# Substitutions in a nanobody against a Coprococcus WXG100 protein

A phenylalanine lies among acidic side chains on a helical face of the target, a WXG100 family type VII secretion protein from Coprococcus. The starting nanobody covers this ring with framework and CDR2 residues, while its other contacts spread along the helices.

Target sequence: MDTKEKMSMDEYNEIMSVVNQIEFAADEMKNDTVAELDKMVEKLTKVWQGEASDEYILRMKALRDWILNTVKSVYEAVENMSIEINNQYVD

Starting nanobody: QVQLQESGGGLVQPGGSLRLSCAASGSTSGFKRMGWYRQAPGKQRELVAAINSNLYPAMADSVKGRFTISRDNAKNTVYLQMNSLKPEDTAVYYCTAGRRGDIDDYWGQGTQVTVSS

Predicted complex (target, then binder):
């Protein structure tokens, strides 16, 4: 039997802090990086027109959506890791 | 719907302290993520601190050791204790909150913090 040695309170807190730092990075990506992309797309649509520009603007919007989907996946991973860590820190 | 209301901003001398509060009100508010952003004039907005519903905080490197984030889940309120304030901390501070499953966050209107001698 051995899920390993019992995790100490200090180990638990350190691991959970790292998990939360991962979530913090996702927050930055979502709210800072995506916001800047949105500003750049808006500026670009005002000054560059034509079929070529339409294609690149569409690609930038797709990149934006991909980033947000990645953030959602990170949030889910953070929650799953937290659940698993809590299961290992039983008593 | 959901409203976030910040309070506690103001003018303070370098080395001083301020405590910001942000209360969430409105519909079912079981927020997973709450946090604080700041934006100084002419600068990009930046994440300062965040805290999840399990009360684990994360802080930007620029404020570690000086700022502390905490949260009262029962009141849906987040706090930012700002100690050892520097002129570089001068900014509008925005409260944010995000629900489980939602990518979009709610944002407060901001509270001004000015650190000046």
């Amino acid at each position: 039997m051995d899920t390993k040695e019992k995790m100490s309170m200090d180990e638990y807190n350190e691991i959970m802090s790292v998990v939360n730092q991962i979530e913090f990075a996702a927050d930055e990506m979502k709210n800072d990086t995506v916001a800047e992309l949105d500003k750049m797309v808006e500026k670009l649509t005002k000054v560059w027109q034509g079929e070529a520009s339409d294609e690149y603007i569409l690609r930038m919007k797709a990149l934006r959506d991909w980033i947000l989907n990645t953030v959602k996946s990170v949030y889910e991973a953070v929650e799953n890791m937290s659940i698993e860590i809590n299961n290992q820190y039983v008593d | 719907q959901v409203q976030l209301q910040e309070s506690g901003g103001g003018l303070v001398q370098p080395g001083g302290s301020l405590r910001l509060s942000c209360a969430a009100s409105g519909s079912t508010s079981g927020f997973k993520r709450m946090g604080w952003y700041r934006q100084a004039p002419g600068k990009q907005r930046e994440l300062v601190a965040a805290i999840n519903s399990n009360l684990y905080p994360a802080m930007a490197d620029s404020v570690k050791g000086r700022f502390t984030i905490s949260r009262d889940n029962a009141k849906n309120t987040v706090y930012l204790q700002m100690n050892s304030l520097k002129p570089e901390d001068t900014a509008v501070y925005y409260c944010t909150a995000g629900r489980r499953g939602d990518i979009d966050d709610y944002w407060g209107q901001g509270t001004q913090v000015t650190v000046s001698s």

All structures and binding changes here are computed by a model that evaluates predicted interfaces, and none is measured. Residues are numbered sequentially along each chain, without an antibody numbering scheme. Each mutant is made from, and compared with, the current lead, meaning the best nanobody so far.

1. R to Y at position 33, in CDR1, is predicted to weaken binding greatly. The arginine rests against target E23 and Y75 and forms a salt bridge with target D27, despite the like charge of target K30 nearby. The mutant cannot be placed reliably on the target, but losing the charge pair is a likely cost.

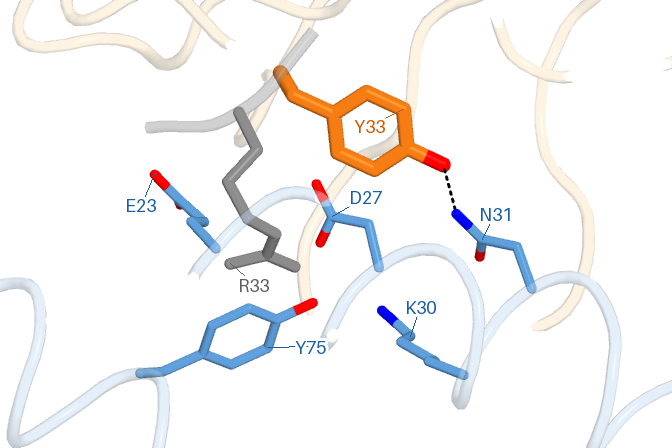
R to Y at position 33 is shown with the old side chain in gray, the new one in orange and target residues, including E23, D27 and Y75, in blue. Throughout, dashed lines are the polar contacts of just the one model drawn; the text follows the consensus of the predictions, so the two can differ.

2. P to A at position 57, in CDR2, comes out behind in the prediction. The proline's backbone hydrogen-bonds to target N20, and the mutant's contacts are uncertain. Alanine could make the same bond, so the ring may matter because it restrains the loop.

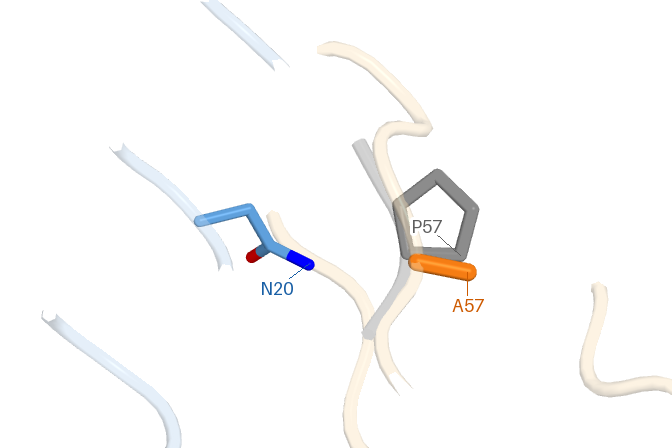
P to A at position 57 is shown beside target N20.

3. Changing I to T at position 103, in CDR3, is predicted to impair binding. Isoleucine lies against target K30, V71 and K72, with a backbone hydrogen bond to K30. No dependable arrangement emerges for the mutant. Lysine stems are nonpolar, so this patch probably suits the smaller, polar threonine poorly.

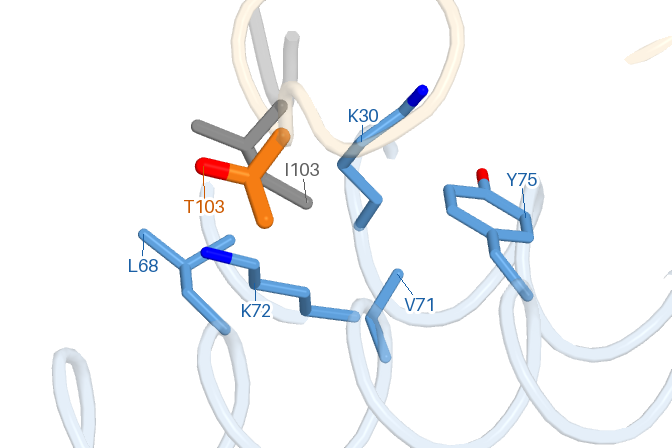
I to T at position 103 appears with target K30, V71 and K72.

4. Together, R to L at position 33 and I to L at position 103 come out far behind in the prediction. The complex is unresolved, and the two effects cannot be separated here. L33 cannot keep the salt bridge to target D27, while L103 brings different branching to the patch around target V71.

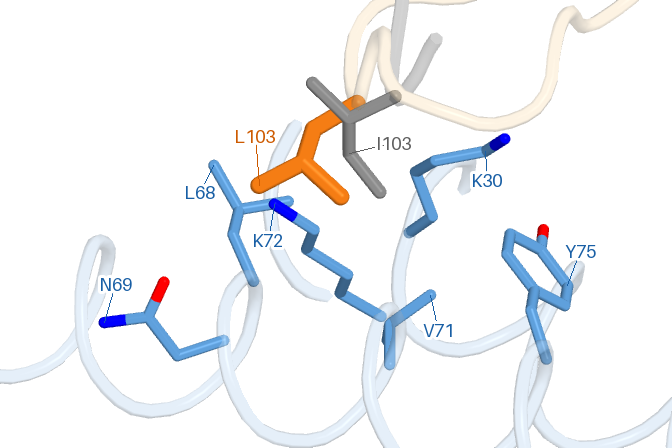
I to L at position 103 is drawn near target K30, V71 and K72.

5. K to Y at position 32, in CDR1, is predicted to weaken binding. The lysine forms a salt bridge with target E79. Where the tyrosine would sit is unclear, but removing a positive charge opposite an acidic residue plausibly hurts in this background.

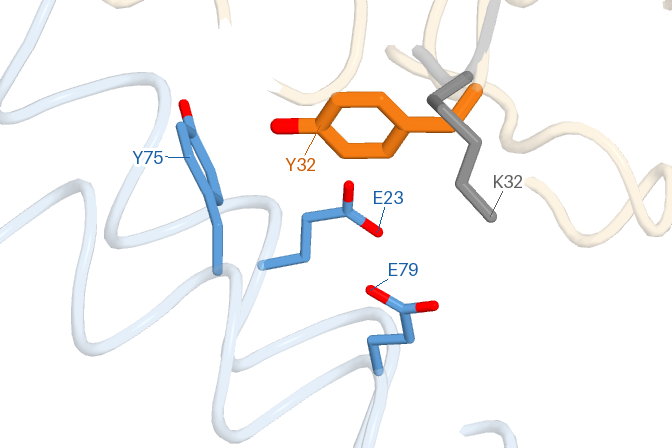
K to Y at position 32 is shown with target E23, Y75 and E79.

6. With N to R at position 52, in CDR2, the mutant comes out behind in the prediction. Asparagine hydrogen-bonds to target N20. The much longer, charged arginine may be hard to accommodate, although there is no trustworthy model to confirm this.

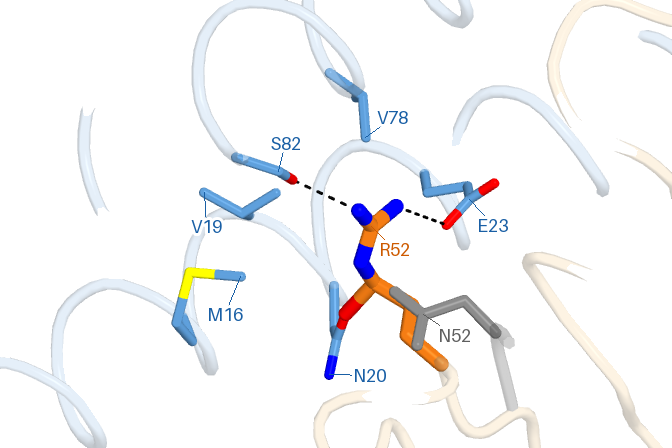
N to R at position 52 appears near target M16, N20 and E23.

7. P to L at position 57 is predicted to impair binding. The fate of the backbone hydrogen bond to target N20 is unknown, because the mutant's placement is uncertain. Both a small and a large replacement now trail proline, suggesting that backbone shape matters more than bulk.

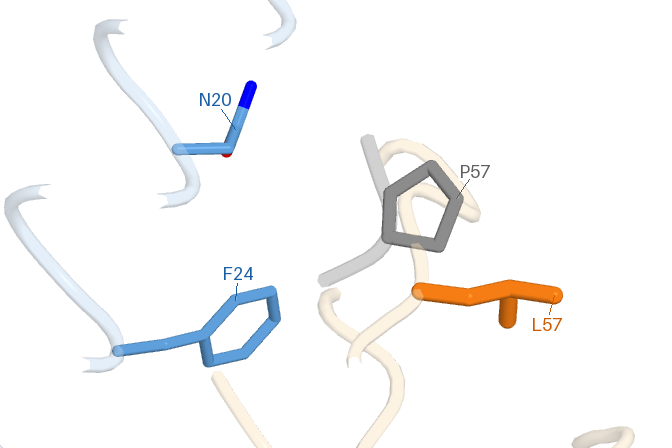
P to L at position 57 is drawn with target N20 and F24.

8. Y to F at position 56, in CDR2, is predicted to strengthen binding. The residue keeps its packing against target M16 and N20 and its backbone hydrogen bond to N20, and now also reaches target Y12 and N13. Binder N54 gains contact with target M16. Removing the hydroxyl may let the ring settle closer without burying a polar group. This mutant becomes the current lead.

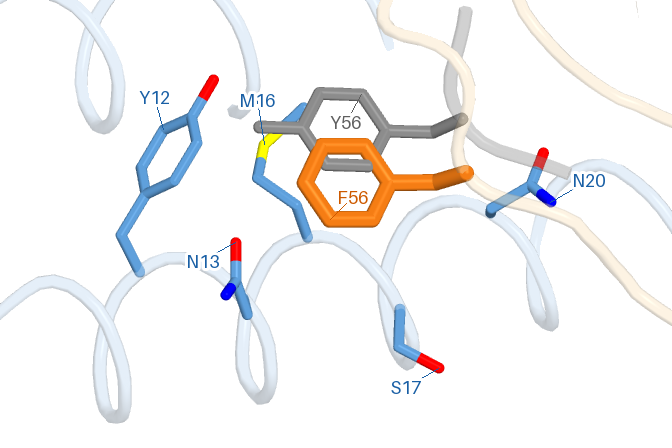
Y to F at position 56 is shown against target Y12, N13, M16 and N20.

9. Combining R to E at position 33 with F to Y at position 56 is predicted to weaken binding sharply. The first substitution puts an acid where arginine pairs with target D27, and the second undoes the preceding gain. Charge repulsion probably adds to the cost of the reversion, though the mutant has no reliable structure.

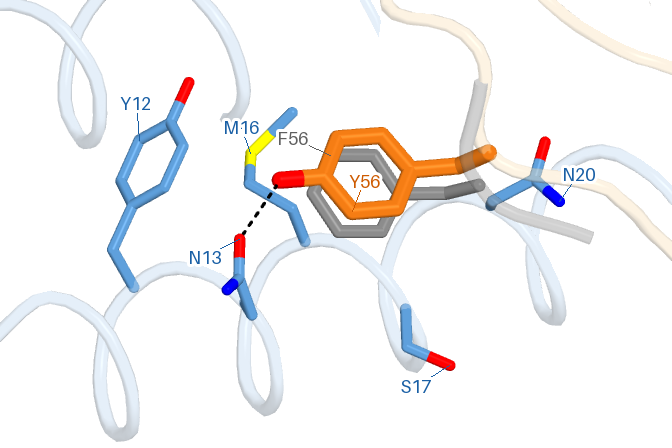
F to Y at position 56 appears with target Y12, N13, M16 and N20.

10. F to V at position 56 comes out far behind in the prediction. Phenylalanine spans the target helix from Y12 to N20. Valine's contacts cannot be assigned, but it is presumably too short to cover this surface, implying that hydrophobicity alone is insufficient.

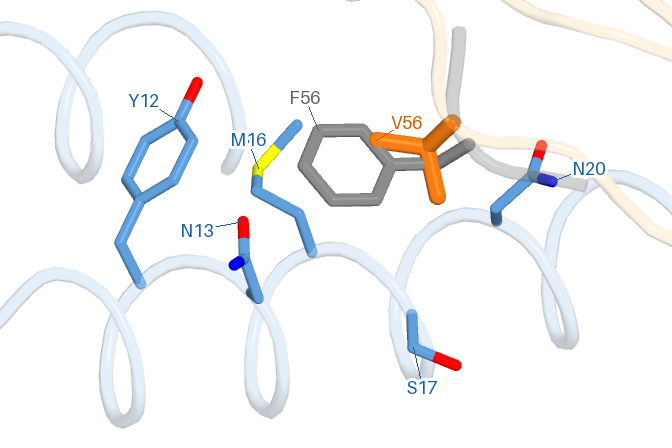
F to V at position 56 is drawn beside target Y12, M16 and N20.

11. R to Y at position 33, paired with M to Y at position 59 in CDR2, is predicted to impair binding severely. R33 pairs with target D27, whereas M59 only grazes target F24. The new contacts are uncertain. Y33 alone carries a large penalty in mutant 1, so this result says little about position 59.

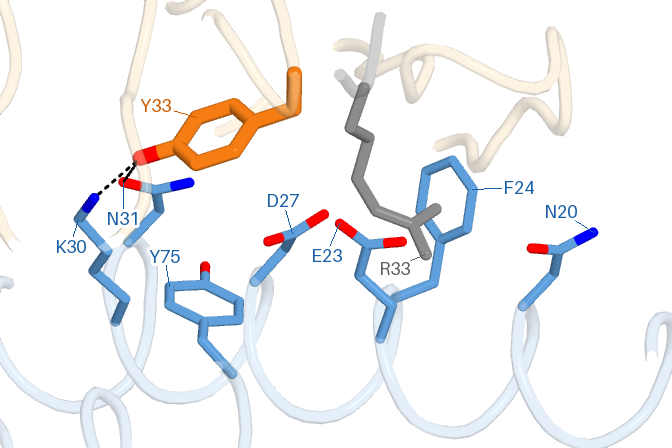
R to Y at position 33 is shown near target E23, F24 and D27.

12. The mutant with F to S at position 56 and I to D at position 103 comes out far behind in the prediction. In the current lead, F56 covers the area around target M16, and I103 meets target K30, V71, K72 and Y75. No convincing complex results. Small polar replacements probably sacrifice packing at both patches, in unknown proportions.

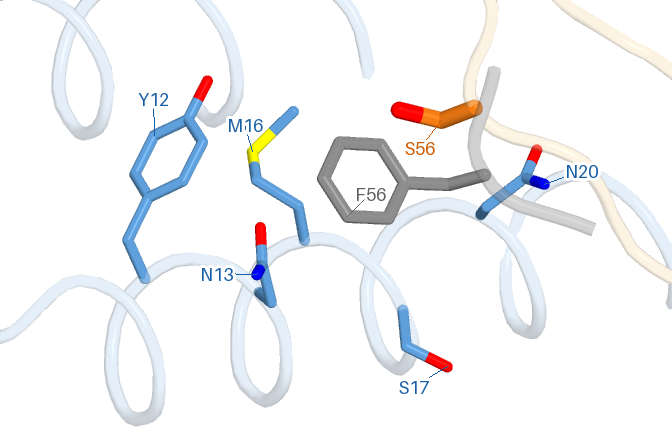
F to S at position 56 appears beside target Y12, M16 and N20.

13. R to L at position 33 is predicted to weaken binding greatly. Leucine might preserve some packing against target E23, but cannot pair with target D27, and its placement remains unsettled. This substitution could account for mutant 4 by itself, leaving the effect of L103 open.

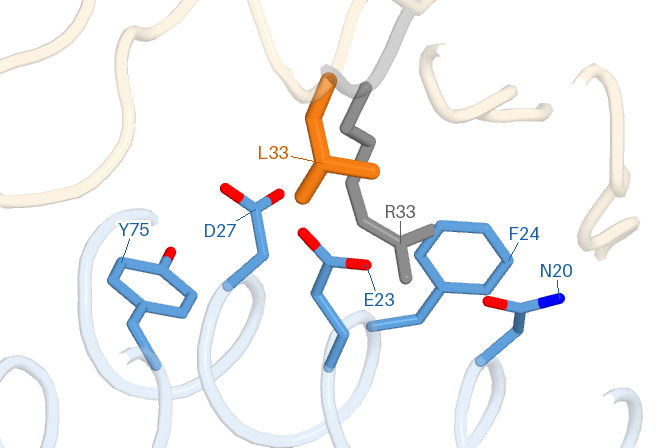
R to L at position 33 is drawn with target E23, D27 and Y75.

14. F to E at position 56 plus I to T at position 103 is predicted to impair binding heavily. The mutant's geometry is undetermined. T103 is already unfavorable alone, and exchanging the ring that covers target Y12 and M16 for a carboxylate probably compounds the loss.

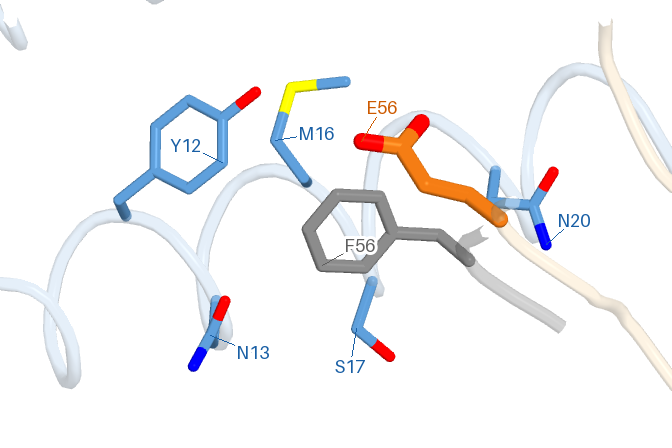
F to E at position 56 is shown near target Y12, M16 and N20.

15. M to Y at position 59 together with G to R at position 98, in CDR3, comes out far ahead in the prediction. Glycine has no consistent target contact, whereas R98 forms a salt bridge with target E23 and lies against target Y75, although it also approaches the positive target K30. Y59, like methionine, only brushes target F24. Elsewhere, binder R33 adds packing against target D27, and binder N52 gains a hydrogen bond to target E23. Binder Y37 loses its hydrogen bond to the backbone of target D27, and binder N54 eases away from target M16. The contacts suggest R98 as the larger contributor, but neither substitution is tested alone. Both pass into the new current lead.

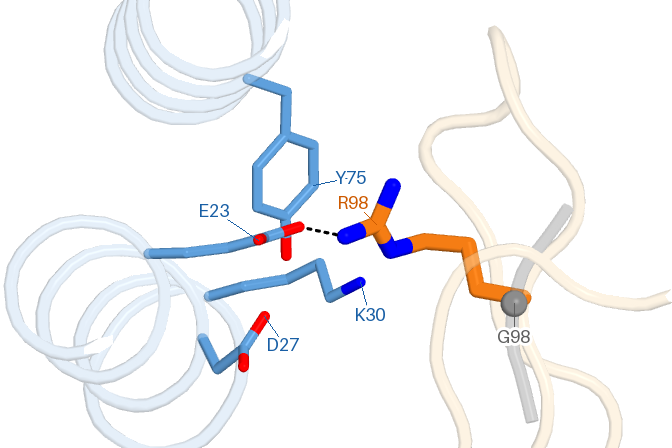
G to R at position 98 appears among target E23, D27, K30 and Y75.

16. N to K at position 52 is predicted to weaken binding sharply. The hydrogen bond to target E23 becomes a salt bridge, and the lysine leans against target N20. Binder R98 also gains a salt bridge to target D27 and a hydrogen bond to target Y75. These apparently favorable contacts do not explain the result. Taken with mutant 6, it suggests that long, positive side chains suit this position poorly.

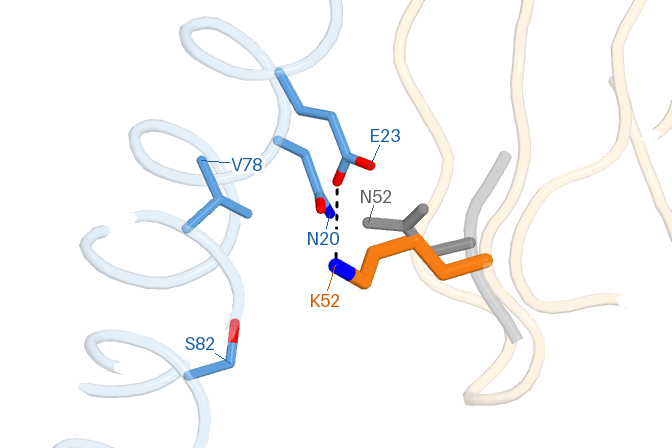
N to K at position 52 is drawn near target N20 and E23.

17. K to Y at position 32 with I to V at position 103 leaves predicted binding about level. K32, now paired with target E23, gives way to a tyrosine that hydrogen-bonds to E23 and touches both it and target E79. V103 keeps the backbone bond to target K30 and packing with target K72 and Y75, but loses packing with K30 and V71. Binder R98 gains bonds to target D27 and Y75, while binder R100 loses its salt bridge to target E79 and binder N52 its hydrogen bond to target E23. Such gains and losses may cancel, and the current lead is retained.

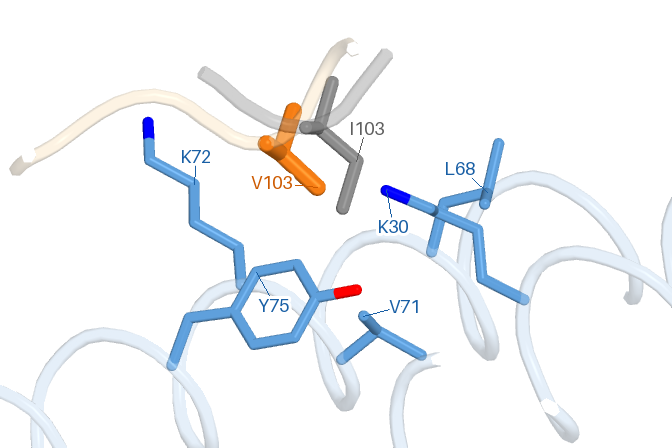
I to V at position 103 is shown with target K30, V71, K72 and Y75.

18. N to D at position 54, in CDR2, comes out roughly even in the prediction. Both side chains merely skim target M16, so the added charge probably has little to act on. The substitution is not carried forward.

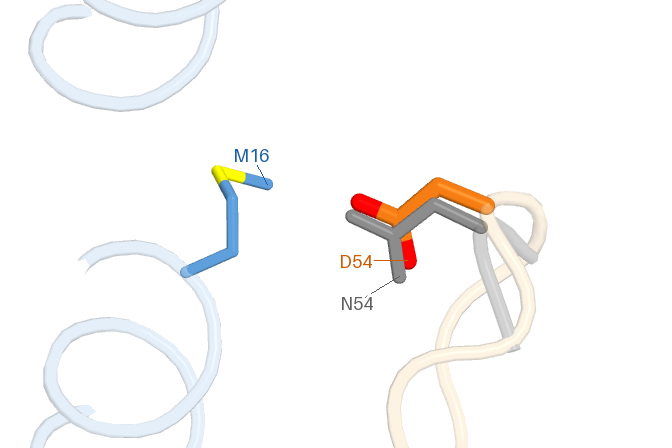
N to D at position 54 appears beside target M16.

The best design overall is mutant 15, carrying Y to F at position 56, M to Y at position 59 and G to R at position 98. It comes out far ahead of the starting nanobody in the prediction, and its interface is modelled with moderate confidence.

Final nanobody: QVQLQESGGGLVQPGGSLRLSCAASGSTSGFKRMGWYRQAPGKQRELVAAINSNLFPAYADSVKGRFTISRDNAKNTVYLQMNSLKPEDTAVYYCTARRRGDIDDYWGQGTQVTVSS

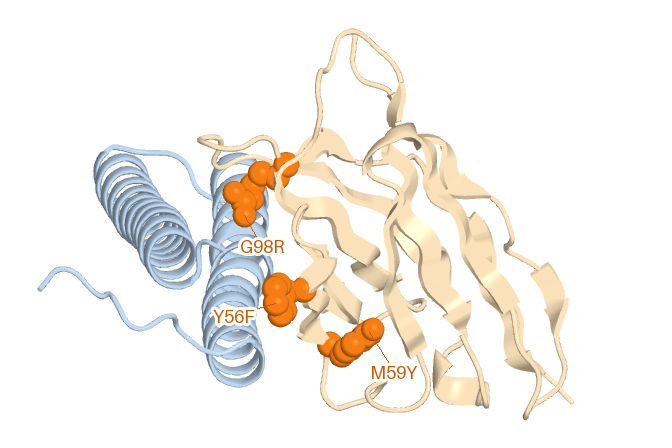
The whole final complex shows the target in pale blue and the binder in pale orange, with side chains that differ from the start as orange spheres.

Against this target, the predictions favor positive side chains facing the acidic E23, D27 and E79. Binder R33 has the clearest support, since every mutant replacing it falls far behind. Binder K32, R98 and R100 complete the cluster, with the evidence for R98 tied to its companion Y59.

The predictions also favor nonpolar packing on either side of these charges. They prefer phenylalanine at binder position 56, over target Y12 and M16, and isoleucine at position 103, near target V71 and Y75, with valine tolerated in the one combination tried. Proline is preferred at position 57, and compact, neutral asparagine at position 52. Binder L47 and A58 cover target F24, and binder D105 pairs with target K30, although these positions are untested.

The substitutions to avoid, according to the predictions, are those that remove R33 or P57, shrink the ring at position 56, make position 103 polar, or put a long, positive side chain at position 52.